# Swaps in an antibody Fv against Bola-like protein

The target is Bola-like protein: MSARTDAEAEQNQITSGVTPDTLTSSLKEKLEATHVEIMDLSGGCGQMYEAIIVSPQFAKKTTLARHRLVNAALKQEIAAIHAWTPKCHTPEEWEKKKAAS

The starting Fv, numbered sequentially along each chain, is: VH: EVQLVQSGAEVKKPGESLKISCKGSGYTFTNDMVGWVRQMPGKGLEWMGMIFPRFSYARYSPSFQGQVTISADKSITTAYLQWSSLKASDTAMYYCARNRNDSKKKKSIPWGQGTLVTVSS VL: DIVMTQTPLSSPVTLGQPASISCRSSQSSPDPKAALFFSWLQQRPGQPPRLLIYKASSRASGVPDRFSGSGAGTDFTLKISRVEAEDVGVYYCMQHYDLPPTFGGGTKVEIK

Structure prediction before any mutation:
């Protein structure tokens, strides 16, 4: 791994081009997400996101397979940030989870 | 102006339940997350967990998972911290803090004034 | 959990003189991005904490420029160029690079 310069580190601090809006748009377009919730755990730095993603495309897939779909859809975005943690639900699973809360 | 106002001090006995509140005003709940921090008497700060009130999604520090419940009522912009059975070791000051995702301005984090919880026989 | 170790535990300082506080992370393989997830908080007596510095070196809203932060990797420093009476309190470092977020043990700054 090549060392990052101070300029590259500062560039990453200012902007990655990745925002909750860009993530939401990509997930809706590429995975037909019906509900997306993005949480920036980096205190507004845009570098650590946890996401709730609801899509019918997750039906009958394992957790690993669901993560692979998301990672493929968001390849460039994930490469630009420090951490990404998806929580993938089908619409049926999401309705059940909301009812239990 | 953004304000977080917490419920008043509590004096409780071990085994009793308790729910303390953190009401936000002067903002919308869009993209806000509310965190809870414990400070035991004479000690430092401990992150307990947070909630995204829009969907009532809570995340906990492993040390507090299963020990407390974090919840919210978005209709009144209020977050809650709740114990089903208090222990003497729960005696502490509890703060709520709001984390806003606005990277275009200098960052600020409004904190509540704190709620002192005293648990003793 | 990442342990944040602050030194000194207490920093008595003459009014108008500088103060310096160090914080060391237990991360064994520091990421160049670690600074983005590093903050300093101030807690004045009887008050809730407030954010002073985020991203290791960026001052929060309303924080005077006598406060400066620096550092990278696992070693971070908060400096107060000229301590004023209102600067008395406990200062905490905080990381949120790895979850859960963790705080240093605190450094008490007081006027001697």
């Amino acid at each position: 791994m090549s060392a990052r310069t101070d300029a590259e580190a500062e560039q990453n601090q200012i902007t990655s081009g990745v925002t909750p809006d860009t993530l939401t748009s990509s997930l809706k377009e590429k995975l037909e997400a019906t509900h997306v919730e993005i949480m920036d755990l980096s205190g507004g730095c845009g570098q650590m996101y946890e996401a709730i993603i609801v899509s019918p495309q997750f039906a009958k897939k394992t957790t690993l397979a669901r993560h692979r779909l998301v990672n493929a859809a968001l390849k460039q975005e994930i490469a630009a940030i420090h951490a990404w943690t998806p929580k993938c639900h089908t619409p049926e699973e999401w309705e059940k989870k909301k009812a239990a809360s | 102006e953004v304000q977080l106002v917490q419920s008043g001090a509590e004096v409780k006995k071990p085994g009793e339940s308790l729910k303390i509140s953190c009401k936000g005003s002067g903002y919308t709940f869009t993209n806000d997350m509310v965190g809870w921090v414990r400070q035991m008497p004479g000690k430092g700060l401990e992150w307990m967990g947070m909630i995204f009130p829009r969907f009532s999604y809570a995340r906990y520090s492993p040390s507090f998972q299963g020990q407390v419940t974090i919840s919210a009522d978005k209709s009144i912009t209020t977050a809650y911290l709740q114990w089903s059975s208090l222990k003497a070791s729960d005696t502490a000051m509890y703060y709520c803090a709001r984390n806003r995702n606005d990277s275009k301005k200098k960052k600020s984090i409004p904190w509540g004034q704190g709620t002192l919880v005293t648990v003793s026989s | 959990d990442i342990v944040m170790t602050q030194t000194p535990l207490s920093s008595p300082v003459t009014l108008g003189q500088p103060a310096s506080i160090s914080c060391r992370s237990s991360q064994s393989s520091p990421d160049p991005k670690a600074a983005l997830f590093f903050s300093w908080l101030q807690q004045r007596p009887g008050q809730p904490p407030r954010l002073l510095i985020y991203k290791a070196s960026s001052r929060a809203s309303g924080v005077p420029d006598r406060f400066s932060g620096s550092g990278a990797g696992t070693d971070f420093t908060l400096k107060i160029s000229r301590v004023e009476a209102e600067d008395v309190g406990v200062y905490y470092c905080m990381q949120h690079y790895d979850l859960p977020p963790t705080f240093g043990g605190g450094t008490k700054v007081e006027i001697k």

None of these binders has been made or assayed; all structures and binding effects are computed predictions.

1. Light K33W replaces a CDR-L1 lysine that hydrogen-bonds to target Q47 and rests against target H82. If this swap is introduced, binding is predicted to weaken, so the starting design remains the template. The mutant cannot be placed reliably on the target. A bulky indole probably cannot reproduce the flexible, polar reach of lysine.

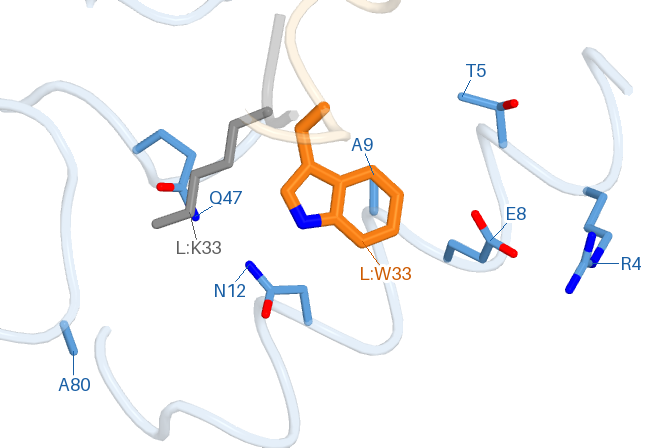
Light K33W with target R4, T5, E8, A9, N12, Q47 and A80, showing the old side chain in gray, the new in orange and the target in blue. These views use one predicted model apiece and draw its polar contacts as dashes; the text counts only contacts that most of the models share.

2. Heavy D102S changes a CDR-H3 aspartate that has no stable target contact. Edited this way, the binder is expected to bind about as strongly, and the template is unchanged. Serine finds no partner either, suggesting that the charge matters little in this pose.

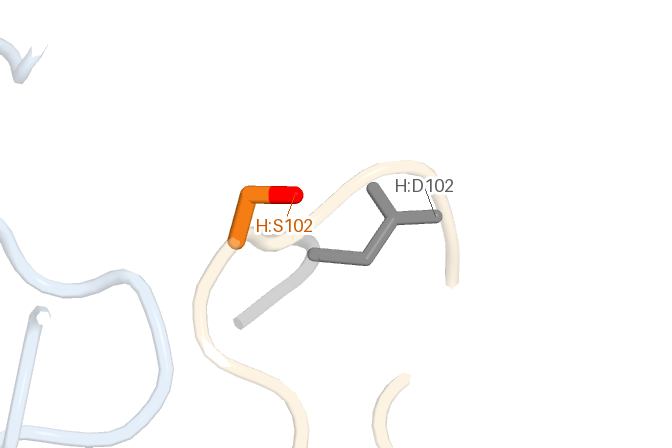
Heavy D102S, with the old binder overlaid on the new pose and no target residue nearby.

3. Heavy S103P replaces a CDR-H3 serine that grazes target G44. Against the template, this mutant wins on predicted affinity and is carried forward. Proline makes no lasting contact, but the binder repositions: light H96 hydrogen-bonds to the target S42 backbone and light L99 meets target L41, while light F37 leaves target M48 and light K55 leaves target C45. Proline may help indirectly by restricting the loop's shape.

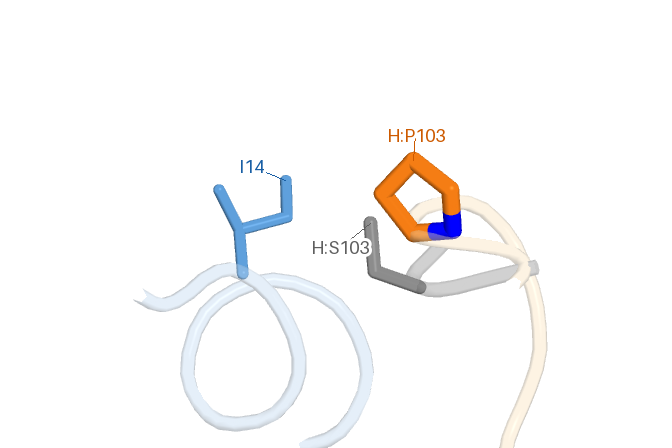
Heavy S103P near target I14, with the old binder overlaid on the new pose.

4. Heavy F55N removes a CDR-H2 ring lying against target E37 and M39. In short, better binding is predicted, and the mutant becomes the template. Asparagine hydrogen-bonds to target E37, while heavy M33, P103 and K104 gain contacts with target M39, P20 and I14, respectively. An amide likely suits the carboxylate on this strand better than a nonpolar ring does.

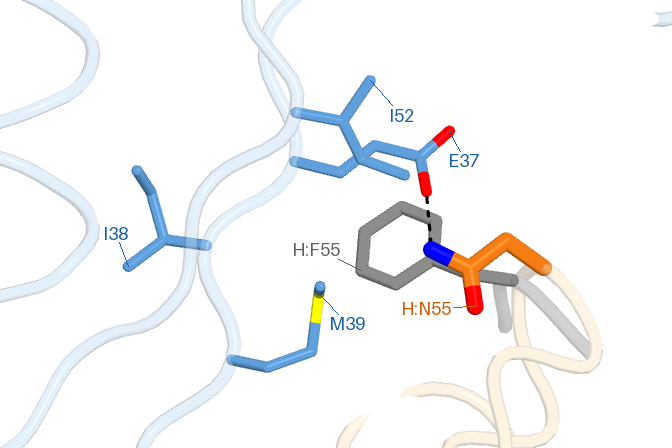
Heavy F55N with target E37, I38, M39 and I52.

5. Heavy F52E + heavy N101H + light K33S + light K55R alters both chains. In the template, heavy F52 contacts target M39, heavy N101 bonds to the target backbone at I38 and D40, light K33 bonds to target Q47 and A80, and light K55 engages target N12 and Q13. The modelled interface binds far worse, and the template stands. No reliable pose emerges. Placing a charge against methionine and shortening light K33 are plausible costs, but neither is isolated.

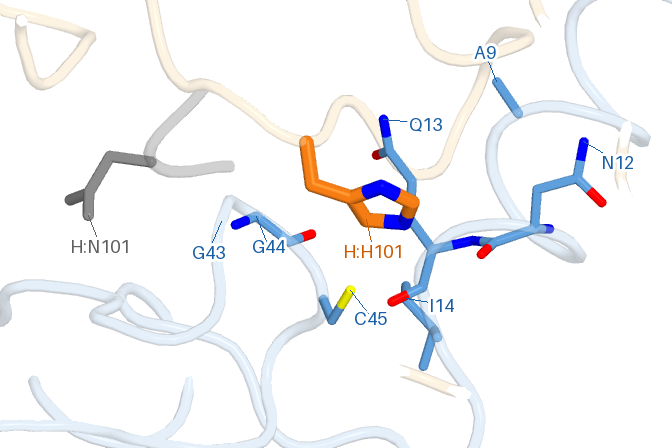
Heavy N101H, overlaid on the earlier pose, near target N12, Q13, G43 and G44.

6. Light D31L replaces a CDR-L1 aspartate at the edge of target H82. Predicted binding holds roughly steady versus the template, and the swap is not kept. Leucine makes no persistent contact, so this position appears peripheral.

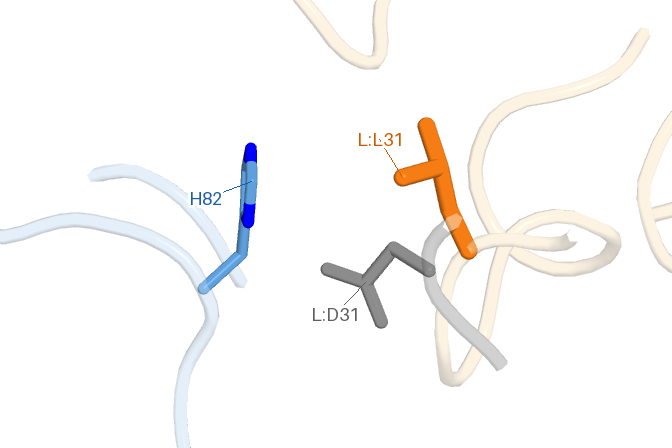
Light D31L with target H82.

7. Heavy R100L changes a CDR-H3 arginine that only brushes target G43 and G44. If leucine is introduced, binding is expected to weaken, so arginine stays. Leucine does not engage the target, and the pose moves. Heavy F52 gains target D40 and L41, but heavy N101 loses its bonds to the target backbone at I38 and D40. Arginine may support the loop's conformation more than it grips the target.

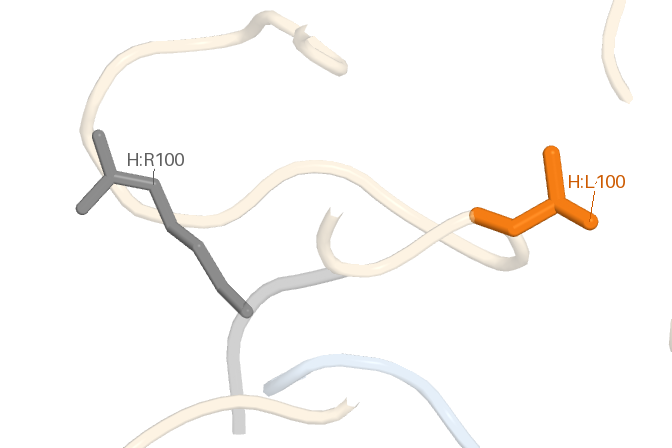
Heavy R100L, with the old binder overlaid on the new pose and no target residue nearby.

8. Heavy R100F + heavy P103A + light L36V + light F37Q spans CDR-H3 and CDR-L1. Heavy R100 skims target G43 and G44, heavy P103 meets target T19, P20 and G46, and both light residues touch target Q47, with light F37 also covering target S42 and H82. With these swaps, the binder is predicted to bind far less strongly, and none is kept. Its placement is uncertain. Losing the aromatic surface or the proline's rigidity could contribute.

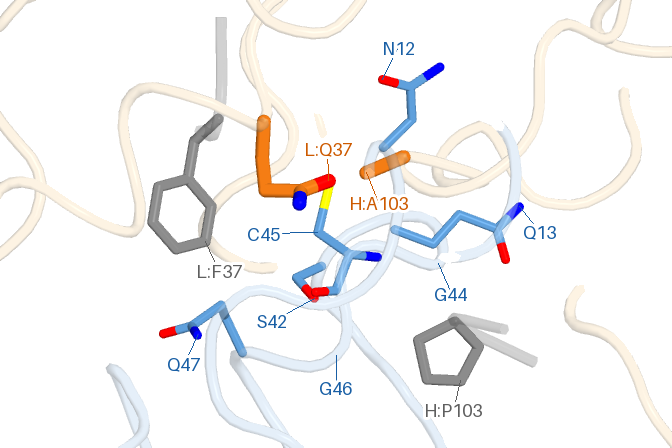
Heavy P103A + light F37Q, overlaid on the earlier pose, near target S42, G44, G46 and Q47.

9. Heavy N55Y + heavy P103S + heavy K104P + light H96V changes three loops. Heavy N55 bonds to target E37, heavy P103 and K104 together cover target I14, T19, P20 and G46, and light H96 engages target S42 and C45. Against the template, the mutant loses heavily on predicted affinity and is dropped. In a shifted pose, heavy Y55 bonds to target H35 and E37, and heavy S103 to target N12 and G44, but heavy P104 and light V96 scarcely reach the target. The new bonds apparently fail to offset the losses, which include the bond from light K33 to the target A80 backbone.

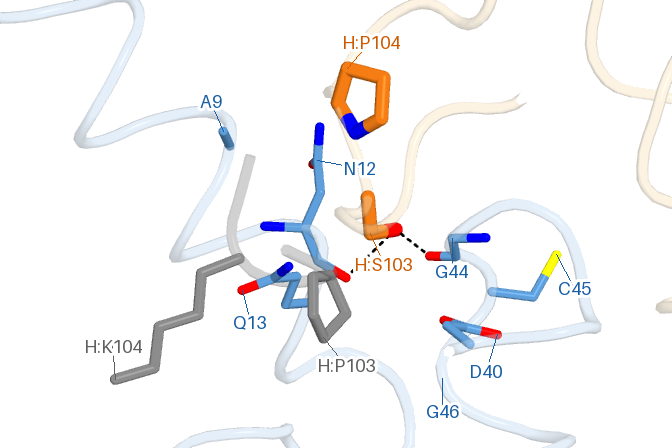
Heavy P103S + heavy K104P near target N12, Q13, G44 and G46.

10. Heavy F52A + heavy R54K + heavy P103S + light H96V repeats two of those swaps, at residues contacting the target loop around S42 and G46. It also alters heavy F52, which lies on target M39, and heavy R54, which has no steady partner. In short, much worse binding is predicted, and the template is retained. The pose changes, leaving heavy A52, heavy S103 and light V96 with marginal contacts and heavy K54 with none. Reduced packing is a likely cause, though this mutant cannot apportion it.

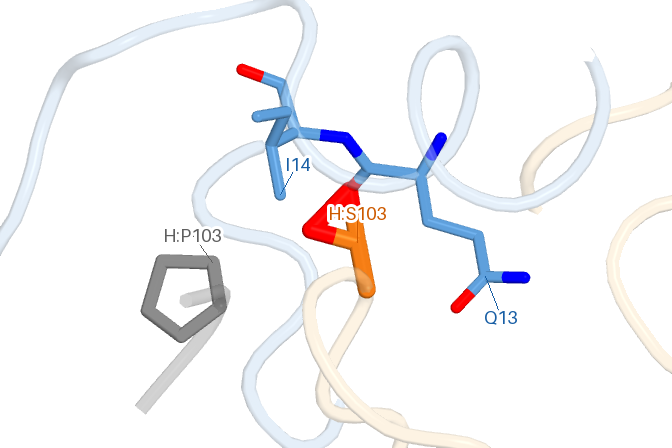
Heavy P103S near target Q13 and I14, with the old binder overlaid on the new pose.

11. Light Y54R replaces a framework tyrosine in faint contact with target N12. The computed interface binds worse, so tyrosine stays. Arginine only grazes target Q13. Heavy N101 gains contact with target D40, but light K55 no longer rests on target N12 and light H96 loses its bond to target S42. A positive charge beside light K55 may unsettle the neighboring side chains.

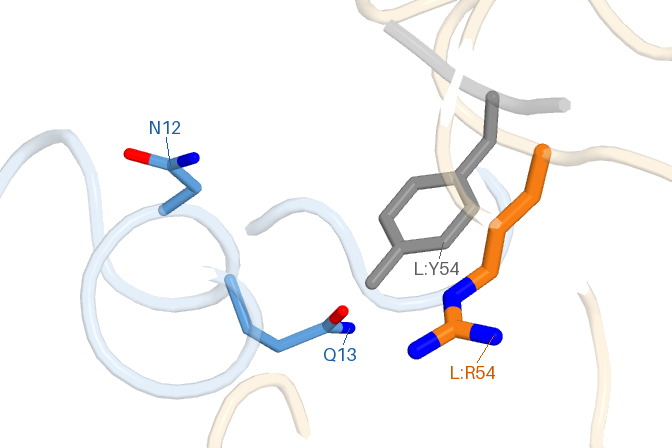
Light Y54R with target N12 and Q13.

12. Heavy T28I + heavy R100N + heavy K104P + light Y97F involves residues with differing roles. Heavy T28 has no stable contact, heavy R100 skims target G43 and G44, heavy K104 touches target I14 and T19, and light Y97 holds target H82. Predicted binding deteriorates versus the template, which is kept. Light F97 preserves both the packing and the backbone bond, suggesting that the hydroxyl is unnecessary for them. Heavy N100, P103 and P104 converge on target G44, and heavy P103 loses its former partners, so CDR-H3 rearrangement may be the cost.

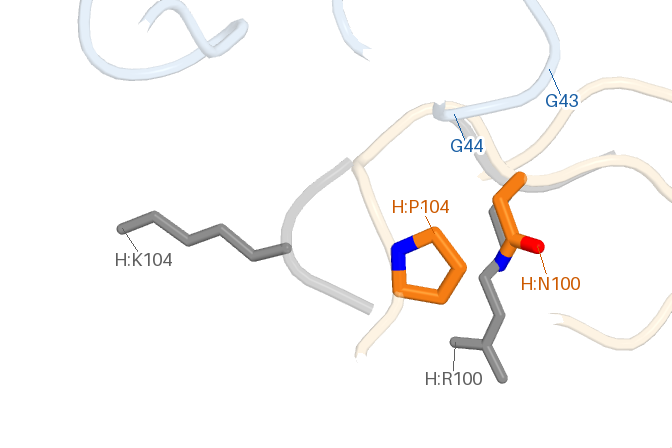
Heavy K104P + heavy R100N near target G43 and G44, with the old binder overlaid on the new pose.

13. Heavy N55R + heavy R100G + light L36Y + light Y97T replaces residues that respectively bond to target E37, skim target G43 and G44, touch target Q47 and hold target H82. If these swaps are introduced, binding is predicted to weaken sharply, and they are discarded. There is no dependable pose to interpret. Glycine may loosen CDR-H3, and threonine lacks a ring to set against target H82.

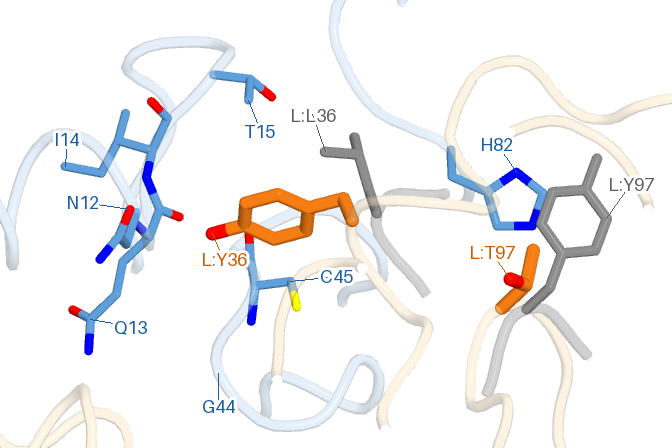
Light L36Y + light Y97T, overlaid on the earlier pose, near target Q13, T15 and H82.

14. Heavy F52A, now alone, removes the CDR-H2 ring lying on target M39. Edited this way, the binder is expected to bind far less strongly, so phenylalanine stays. Alanine hardly reaches the methionine, and as the pose moves, heavy M33 slips from target M39 to L41. The ring probably anchors this hydrophobic patch, and its loss could be enough to explain mutant 10.

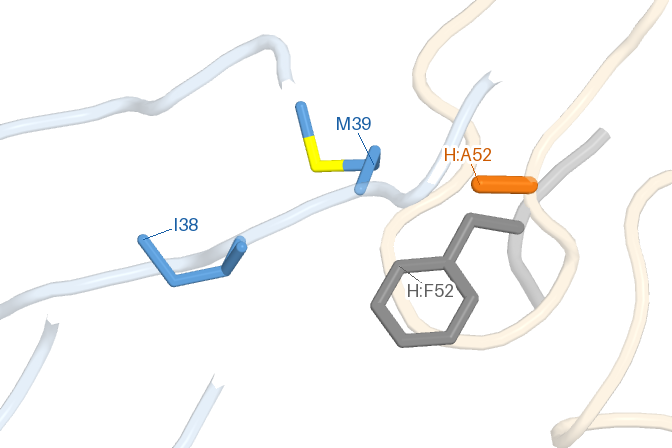
Heavy F52A with target I38 and M39.

15. Heavy D102S returns on the current template, where the aspartate lightly contacts target Q13 and G44. The mutant wins on predicted affinity and becomes the template. Serine settles against target P20 in place of heavy P103, while heavy K104 releases target I14 and T19. A small neutral residue may fit better now that this position approaches the target, which would explain the contrast with mutant 2.

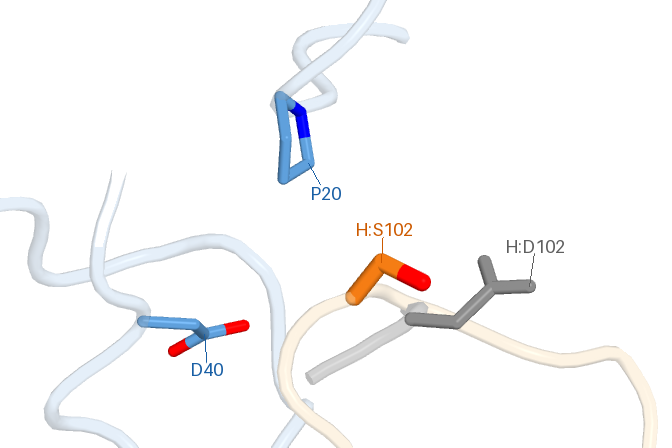
Heavy D102S with target P20 and D40.

16. Heavy M33A + heavy R54K + light P30V + light H96M alters both chains. Heavy M33 touches target M39, light H96 bonds to the target S42 backbone and touches target C45, and the others lack stable contacts. Predicted binding improves over the template, and all the swaps are kept. Among the new residues, only light M96 reaches the target, faintly, at L41 and M48. The binder shifts, extending heavy F52 over target D40 and L41 and seating heavy R59 against target E50, while some CDR-H3 contacts lapse. Better CDR-H2 seating may explain the gain, but no single swap can be credited.

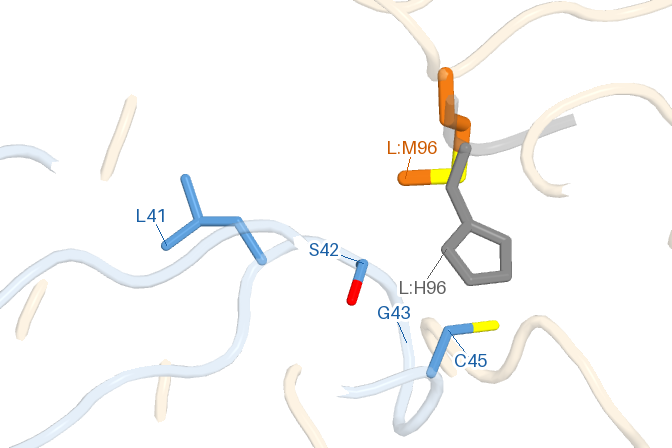
Light H96M with target L41, S42, G43 and C45.

The best design carries heavy M33A + R54K + F55N + D102S + S103P and light P30V + H96M. It has a confidently modelled interface and is predicted to bind far better than the start.

Its sequence is: VH: EVQLVQSGAEVKKPGESLKISCKGSGYTFTNDAVGWVRQMPGKGLEWMGMIFPKNSYARYSPSFQGQVTISADKSITTAYLQWSSLKASDTAMYYCARNRNSPKKKKSIPWGQGTLVTVSS VL: DIVMTQTPLSSPVTLGQPASISCRSSQSSVDPKAALFFSWLQQRPGQPPRLLIYKASSRASGVPDRFSGSGAGTDFTLKISRVEAEDVGVYYCMQMYDLPPTFGGGTKVEIK

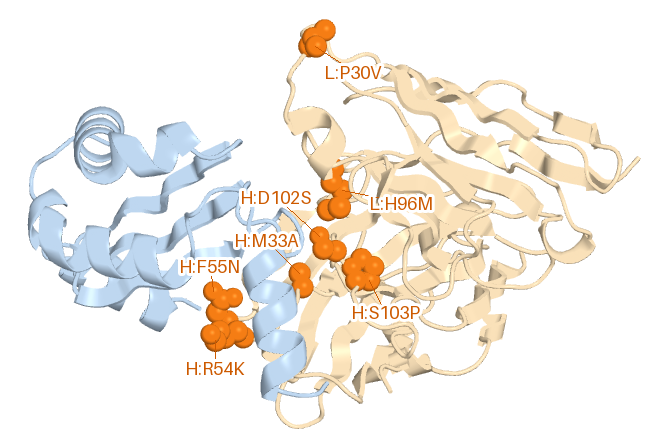
The final complex, with the target pale blue, the binder pale orange and side chains that differ from the start as orange spheres.

The predictions favor a CDR-H2 matched to the target's strands: an aromatic heavy F52 over target M39 and the adjoining L41, a compact hydrogen-bond donor at heavy 55 for target E37, heavy Y57 against target I52, and a positive heavy R59 for target E50. On the light chain, they favor a long, polar K33 reaching target Q47 and A80, rings at light 37 and 97 around target H82, and a hydrophobic light L99 against target L41 and M48. In CDR-H3, they favor heavy S102 and P103, with heavy N101 bonding to the target backbone and heavy K104 pairing with target E10. They argue against removing the heavy F52 ring or putting tryptophan at light 33. They also disfavor the replacements tried for heavy R100 and light Y54, even though both residues make little direct contact.